# Mutating an antibody Fv against a Leisingera helix-turn-helix regulator

The target was a helix-turn-helix transcriptional regulator from an unclassified Leisingera, and the sequence used may be a single domain of that protein. All structures and binding outcomes described here were computed, not measured.

Target sequence: MQTGDLAALSGRSVPTFNREFRRIFGASPAQWRKQRKLDQAKGLLENTREAVTGIGLAVGYDSTSHFISAFKKQFGMTPGQFRAAIAAADP

Starting antibody Fv: VH: QVQLVQSGAEVKKPGESVKVSCKASGYTFTNYFMHWVRQAPGQGLEWMGWIFFDNGVTQYNEKFKGRVTITADKSTSTAYMELSSLRSEDTAVYYCARARFGLGYWGQGTTVTVSS VL: DIQMTQSPSSLSASVGDRVTITCKASQNVNSYVAWYQQKPGKAPKLLISSYNKLQSGVPSRFSGSGSGTDFTLTISSLQPEDFATYFCQQAKDYPYTFGQGTKVEIK

The two are predicted to dock like this:
């Protein structure tokens, strides 16, 4: 659901919605959507054994390198490193 | 409990298309991939592709890219696989399989026979 | 494509035997290997994921081991219901590929 859809449902203009959204959530709607995509990817890495490239594609990245960079920026490690750390922690 | 129920057997001629359905029950609509895998008579398993139900994103085995289309209808919890320009070597049992930690849930299979 | 080569292609065994099936990948697949059982006329059944993770409801006589390119499925004491064909599968890279299968038959 895009920002414009949420603004329309609430009866607000897009600029007013963005300002109130940022005040409440501490991030813009666009930043929040990016964080949600990466949270979804983290969940898929934890709960599936699908290839990393496929997970990036499924959550909306056209470029695996962009996915890896964004994931590392948000979680402090690459998707591959994250999955390896989970596997090492699972006795 | 997840169950996957596929459409019935098909008999086709070379050059035709086939569309196989796979209805999921007990399915959660988020964070799941539906795979399609086929098995020719007396042969091993061949992965065809997947669809991510959340947004309809697909990944195909390049062997079938251009001939295979995988779609989903979230309102009916049904995935579809369409294979076009059929050849005799496309004779196989076609399975849908739901992934989580590997392909843990499989449909019963749909036999597609391509004969002249 | 990553080829998965199983050995043997078939074997004969008796109830109670220890059975070992191997699978060799043409490239490193890390730990991204699954094992399936298939009986005639039935869909495959997932036994093991992530090379050694036993799936819920699968008897503990099944185990997986290996790393990198060499993987093994072991049945510690073969039971009558274990006579089937077994497949390995890699999920490291696309296209996902399966081994050619190992048929386990009654001796």
């Amino acid at each position: 659901m895009q920002t414009g859809d949420l603004a329309a449902l609430s009866g607000r203009s897009v600029p007013t919605f963005n300002r109130e959204f940022r005040r409440i959530f501490g991030a813009s709607p666009a930043q929040w959507r990016k964080q949600r995509k990466l949270d979804q990817a983290k969940g898929l890495l934890e709960n599936t054994r699908e290839a990393v490239t496929g997970i990036g594609l499924a959550v909306g990245y056209d470029s695996t390198s962009h996915f890896i960079s964004a994931f590392k920026k948000q979680f402090g490690m690459t998707p591959g490193q994250f999955r390896a750390a989970i596997a090492a922690a699972d006795p | 409990q997840v169950q996957l129920v596929q459409s019935g057997a098909e008999v086709k001629k070379p050059g035709e298309s086939v569309k196989v359905s796979c209805k999921a029950s007990g399915y959660t609509f988020t964070n799941y991939f539906m795979h399609w895998v086929r098995q020719a008579p007396g042969q091993g398993l061949e992965w065809m592709g997947w669809i991510f139900f959340d947004n309809g994103v697909t990944q195909y085995n390049e062997k079938f890219k251009g001939r295979v289309t995988i779609t989903a209808d979230k309102s009916t919890s049904t995935a579809y696989m369409e294979l076009s320009s059929l050849r005799s070597e496309d004779t196989a049992v076609y399975y849908c399989a739901r992934a989580r930690f590997g392909l843990g849930y499989w449909g019963q299979g749909t036999t597609v026979t391509v004969s002249s | 494509d990553i080829q998965m080569t199983q050995s043997p292609s078939s074997l004969s065994a008796s109830v109670g035997d220890r059975v070992t099936i191997t699978c060799k990948a043409s490239q490193n697949v890390n730990s991204y290997v699954a094992w399936y059982q298939q009986k005639p006329g039935k869909a495959p059944k997932l036994l093991i994921s992530s090379y050694n993770k036993l799936q819920s409801g699968v008897p503990s006589r099944f185990s997986g081991s290996g790393s990198g390119t060499d993987f093994t499925l072991t049945i510690s004491s073969l039971q009558p219901e274990d006579f089937a064909t077994y497949f390995c599968q890699q999920a490291k890279d696309y296209p996902y590929t399966f081994g050619q299968g190992t048929k386990v038959e009654i001796k």

Residues are numbered sequentially along each chain, not by a standard antibody scheme. The site on the target ran from a helix bearing Q40, L44 and N47, through a loop made of T48, R49, E50 and A51, into a helix bearing G54, L57 and A58. Target R83, A87 and D90, near the C-terminus, lay at its edge. Each step mutated the running best, initially the starting design, and was compared with it.

Step 1. Light-chain Y94Q and Y96H replaced both tyrosines of CDR-L3. Y94 had packed against target A51 and G54, while Y96 had rested on A51 and hydrogen-bonded to its backbone and to target E50. Predicted binding was weaker, and the starting design was kept. Light-chain Q94 only grazed target G54, and H96 hardly reached E50. The smaller side chains probably could not cover this surface as the tyrosines had.

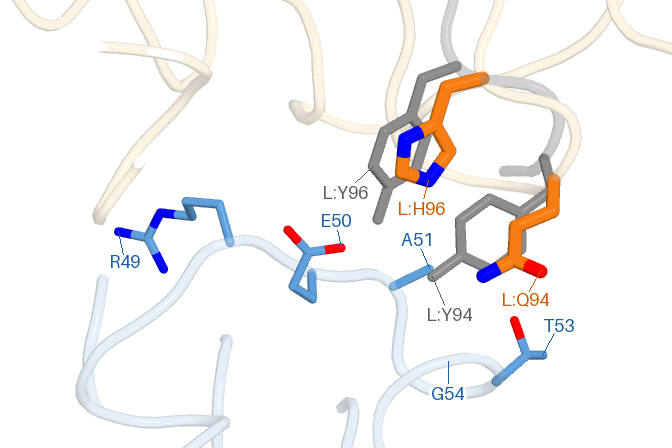
Light-chain Y94Q and Y96H near target E50, A51 and G54, with old side chains in gray, new ones in orange and target residues in blue. Each close-up shows one of several predicted models, with close polar atoms joined by dashes; the text counts only contacts that most of the models share.

Step 2. Heavy-chain N31S and F33G altered CDR-H1, where N31 had hydrogen-bonded to target Q40 and touched L44, and F33 had lain across target L44, E50 and A58. Predicted affinity decreased sharply, and the pair was discarded. The variant could not be placed reliably on the target. Removing a central aromatic ring would be expected to leave a cavity, although the shortened residue at position 31 may also have contributed.

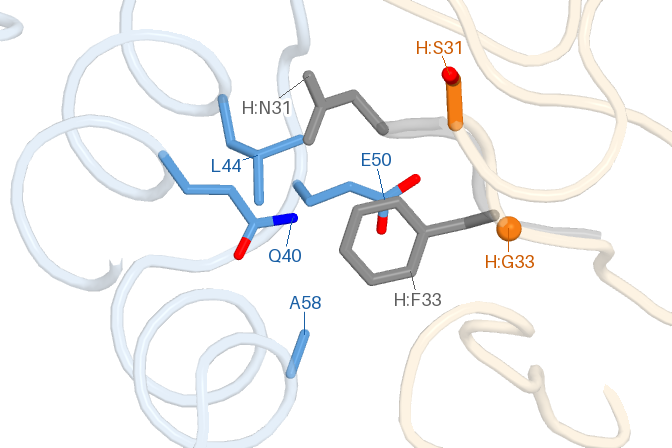
Heavy-chain N31S and F33G, laid onto the earlier design's pose, with target Q40, L44, E50 and A58.

Step 3. Heavy-chain V57Y exchanged a CDR-H2 valine that had packed against target L57 and A58. This single mutation was predicted to be severely damaging and was dropped. No dependable model of the complex emerged, so the cause could only be inferred. Valine offers a compact nonpolar surface to the helix, and a tyrosine ring may have been too large for the space.

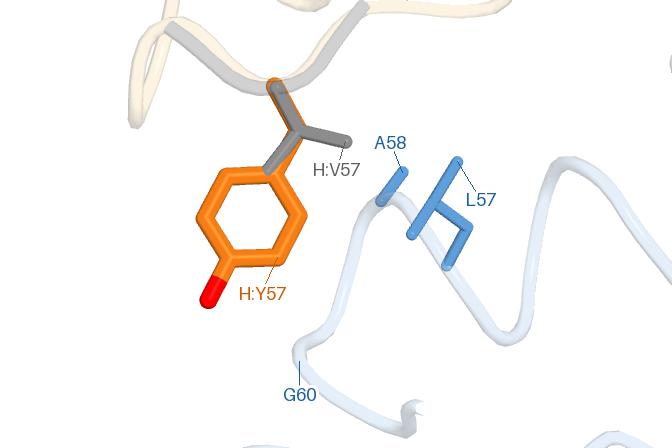
Heavy-chain V57Y beside target L57, A58 and G60.

Step 4. Heavy-chain F52W in CDR-H2 was combined with heavy-chain F101S in CDR-H3. F52 had contacted target L44 and A58, and F101 had contacted target N47 and R49. The combination was predicted to impair binding, so the starting design remained the running best. The binding geometry was again uncertain. Crowding by tryptophan and loss of packing with serine were both plausible, and this step could not separate them.

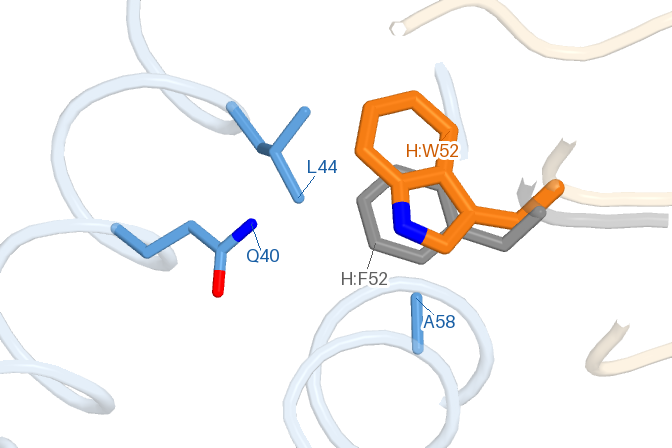
Heavy-chain F52W with target Q40, L44 and A58.

Step 5. Light-chain S49Q changed a framework residue with no consistent target contact, and light-chain Y96W replaced the tyrosine that had hydrogen-bonded to target E50 and the A51 backbone. Predicted affinity increased, and both mutations were carried forward. Light-chain Q49 just reached target R49, and W96 packed against target E50. Light-chain Y94 took over the hydrogen bonds to E50 and A51, while light-chain Y32 gained contact with R49. The pair may have helped by adding packing while a neighbor preserved the polar interactions.

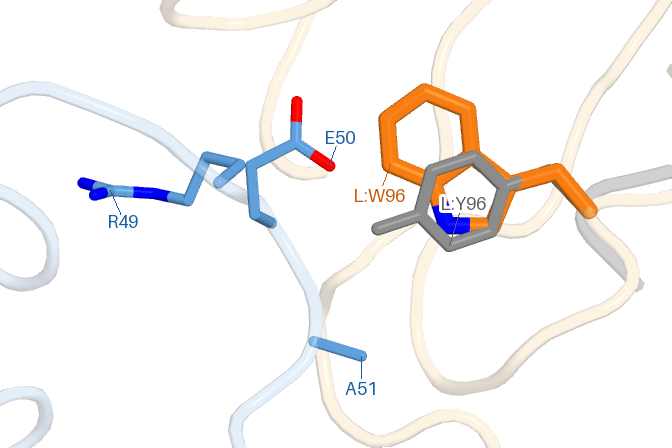
Light-chain Y96W next to target R49, E50 and A51.

Step 6. Heavy-chain A99D in CDR-H3 was made together with light-chain S50L in CDR-L2. The alanine had only brushed target E50, and the serine had hydrogen-bonded to target R49. The pair was predicted to be advantageous and entered the running best. Heavy-chain D99 packed against target T48 and E50 and hydrogen-bonded to the backbone of R49 and E50. Light-chain L50 and W96 lay against R49, which now hydrogen-bonded to light-chain Q49. Heavy-chain R100 and F101 let go of R49, and F101 formed a backbone hydrogen bond with target N47. A carboxylate is a good acceptor for the exposed backbone NH groups of a loop, which may have outweighed the like charge of nearby E50. Leucine, for its part, suits the aliphatic stem of an arginine.

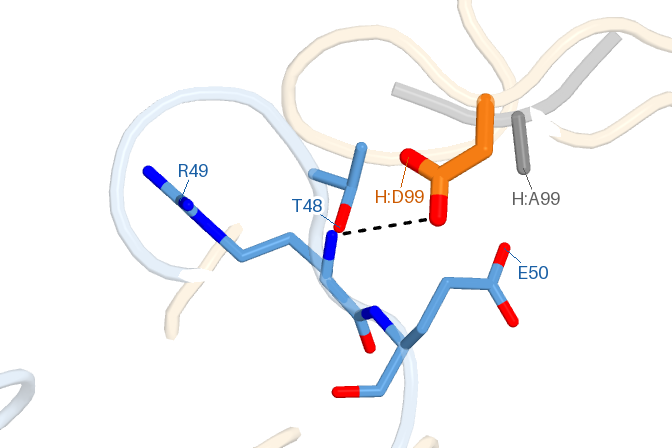
Heavy-chain A99D with target T48, R49 and E50.

Step 7. Heavy-chain F101W enlarged the ring that had packed on target N47, and light-chain L50I reshaped the side chain resting on target R49. Predicted binding was weaker, and neither was retained. Heavy-chain W101 kept the N47 interactions and added a hydrogen bond to the backbone of target E46, while light-chain I50 still touched R49. These contacts did not explain the decline.

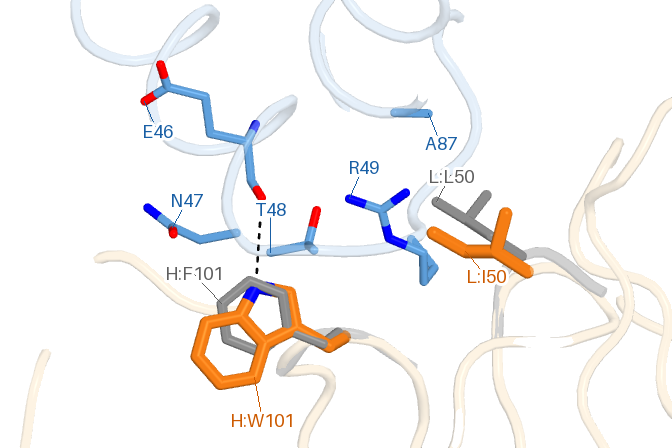
Heavy-chain F101W and light-chain L50I among target E46, N47, T48, R49 and A87.

Step 8. Heavy-chain D54E lengthened a CDR-H2 aspartate that had hydrogen-bonded to target Q40. Heavy-chain D99W replaced the aspartate that had gripped the backbone of target R49 and E50. Together they were predicted to be very harmful, and the running best was unchanged. The variant had no trustworthy docked position. Tryptophan is bulky and its side chain cannot accept hydrogen bonds as a carboxylate does, but the longer reach of glutamate could have mattered too.

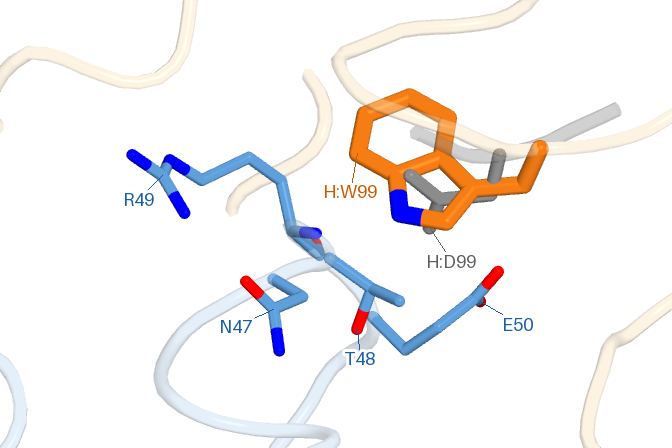
Heavy-chain D99W with target N47, T48, R49 and E50.

Step 9. Light-chain Y32E replaced a CDR-L1 tyrosine that had packed against target R83. The mutation was predicted to improve binding and was adopted. Light-chain E32 formed a salt bridge with target R49. That arginine lost its contact with light-chain W96 and now packed against light-chain Q49 instead of hydrogen-bonding to it. As the only mutation in this step, Y32E could be credited with the gain, most likely because it gave the positive charge of R49 a direct partner.

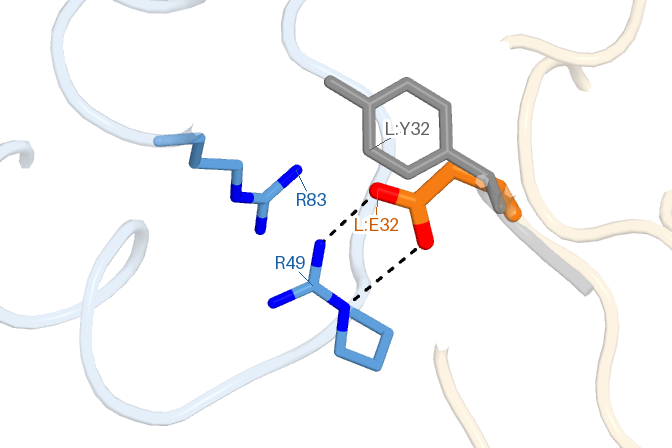
Light-chain Y32E with target R49 and R83.

Step 10. Heavy-chain N55T changed a CDR-H2 residue that had hydrogen-bonded to the backbone of target A58. Heavy-chain G102L added a side chain to CDR-H3 where glycine had scarcely touched target R49. Predicted affinity decreased, and the pair was set aside. Heavy-chain T55 preserved the hydrogen bond, L102 packed on R49, and F101 bonded to the R49 backbone. However, heavy-chain D99 lost its hydrogen bonds to the target loop and its packing on E50. The leucine may have shifted CDR-H3, trading a valuable interaction for lesser ones.

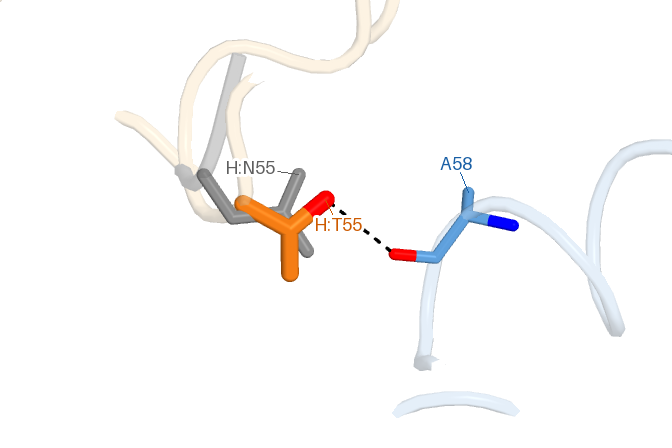
Heavy-chain N55T beside target A58.

Step 11. Light-chain K53R replaced a CDR-L2 lysine that had hydrogen-bonded to the backbone of target D90. The mutation was predicted to be tolerated but brought no clear benefit, so lysine stayed. Light-chain R53 hydrogen-bonded to the backbone of target A87 and D90 and packed against A87 and P91. Chain ends are often mobile, which may be why these extra contacts counted for little.

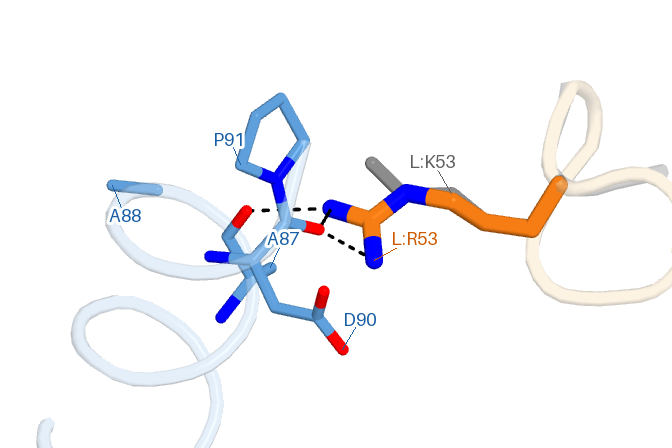
Light-chain K53R near target A87, A88, D90 and P91.

Step 12. Heavy-chain D99Y and G102E both altered CDR-H3, where D99 had bonded to the target loop backbone and G102 had lain at the fringe of target R49. They were predicted to impair binding and were not kept. Heavy-chain Y99 made only slight contact with target T48, and E102 found no stable partner. Loss of the aspartate's hydrogen bonds was a likely cause. Simply placing an acid in the vicinity of R49 did not produce a salt bridge.

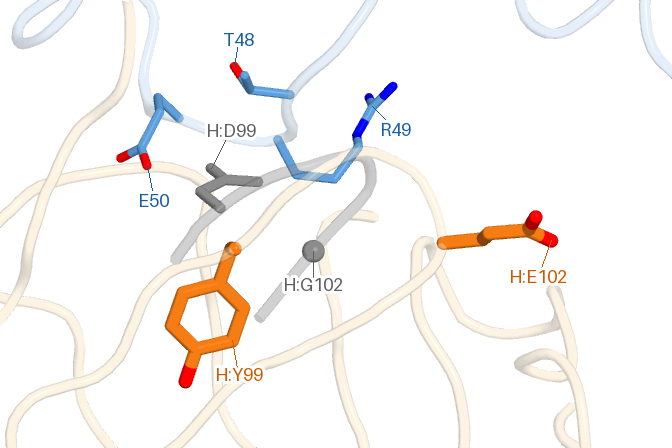
Heavy-chain D99Y and G102E with target T48, R49 and E50.

Step 13. Light-chain Y94R replaced the tyrosine that had hydrogen-bonded to target E50 and the A51 backbone while packing on A51 and G54. This mutation was predicted to be harmful, and tyrosine was retained. Light-chain R94 formed a salt bridge with E50 but reproduced none of the packing. Heavy-chain H35 lost its hydrogen bond to E50, and heavy-chain W50 left target L57 and A58 to engage E50. As with glutamine in step 1, a flexible polar side chain seemed a poor substitute for a ring lying flat on small residues, even with a complementary charge.

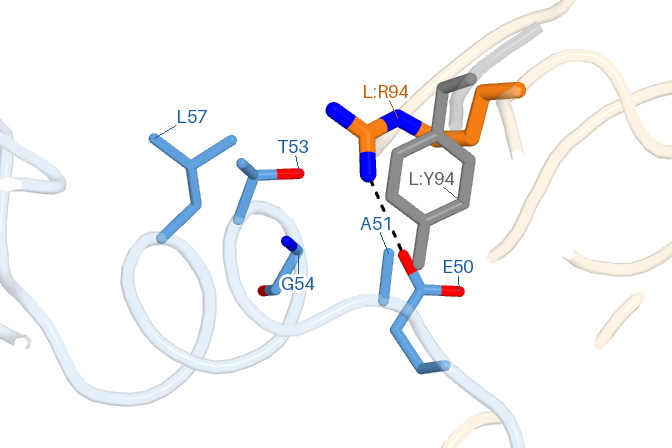
Light-chain Y94R with target E50, A51, G54 and L57.

Step 14. Heavy-chain F52S and V57P changed CDR-H2. F52 had packed on target Q40, L44 and A58, and V57 on target L57 and A58. Predicted binding was weaker, leaving the running best as it was. Heavy-chain S52 touched only A58, and P57 only L57. Heavy-chain N31 also lost its hydrogen bond to target Q40, and heavy-chain F33 and W50 gave up some packing. Reduced coverage of the nonpolar helix surfaces probably contributed, and proline may have distorted the antibody backbone.

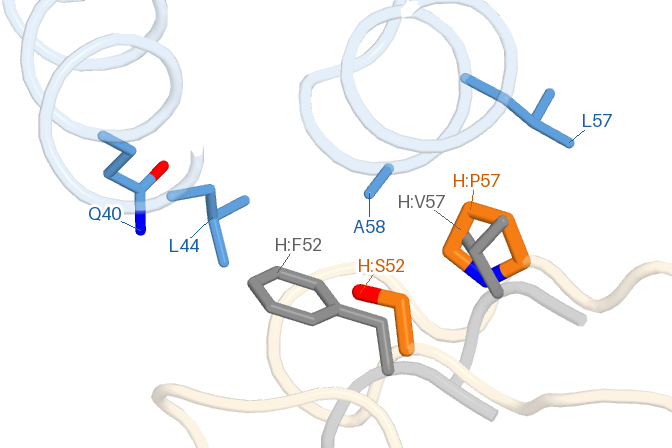
Heavy-chain F52S and V57P against target Q40, L44, L57 and A58.

Step 15. Heavy-chain D54N neutralized the aspartate that had hydrogen-bonded to target Q40, and heavy-chain D99G removed the side chain that had held the target loop. Predicted affinity decreased greatly, and the pair was rejected. Heavy-chain N54 barely reached Q40, and G99 made no lasting contact. Heavy-chain R100 engaged target N47 and R49, but heavy-chain F101 and light-chain K53 lost their hydrogen bonds to the target. Glycine removed the like-charge clash with target E50, so the result suggested that the aspartates' hydrogen bonds were worth more than that relief, without showing which mutation cost more.

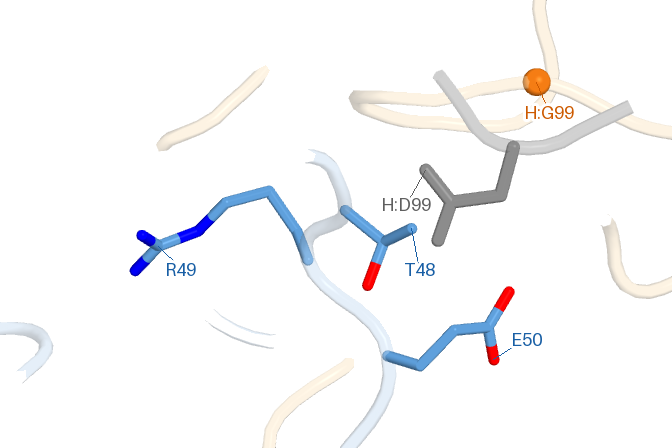
Heavy-chain D99G with target T48, R49 and E50.

The best design overall came from step 9 and carried heavy-chain A99D with light-chain Y32E, S49Q, S50L and Y96W. Its predicted binding was far stronger than that of the starting design, and its interface was modelled with confidence.

Final antibody Fv: VH: QVQLVQSGAEVKKPGESVKVSCKASGYTFTNYFMHWVRQAPGQGLEWMGWIFFDNGVTQYNEKFKGRVTITADKSTSTAYMELSSLRSEDTAVYYCARDRFGLGYWGQGTTVTVSS VL: DIQMTQSPSSLSASVGDRVTITCKASQNVNSEVAWYQQKPGKAPKLLIQLYNKLQSGVPSRFSGSGSGTDFTLTISSLQPEDFATYFCQQAKDYPWTFGQGTKVEIK

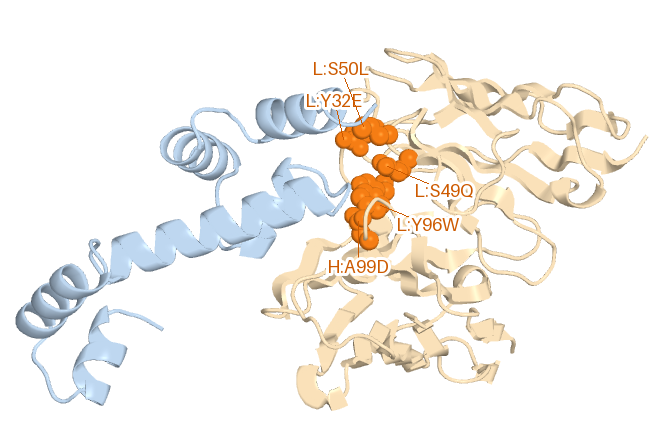
The final complex, with the target in pale blue, the antibody in pale orange and side chains that differ from the start as orange spheres.

The predictions favored a binder that closely complemented the target loop from T48 to A51. Target R49 was best served by an acid at light-chain position 32, with light-chain Q49 and L50 packed alongside it. The loop backbone suited a short hydrogen-bond acceptor, heavy-chain D99, although that residue was never changed alone. Target E50 was held by hydrogen bonds from heavy-chain H35 and light-chain Y94, with light-chain W96 packed against it.

On the helices, the predictions favored fitted aromatic and nonpolar side chains: heavy-chain F33, W50, F52 and V57 over target L44, G54, L57 and A58, light-chain Y94 over A51 and G54, and heavy-chain F101 at N47. Heavy-chain N31 and D54 supplied hydrogen bonds to target Q40. The clearest things to avoid were a bulky ring at heavy-chain position 57 and trading light-chain Y94 for a positive charge. Combinations that replaced heavy-chain F33, F52, D54, D99, F101 or G102 also fared worse, and extra contact with the target's C-terminus brought no predicted gain.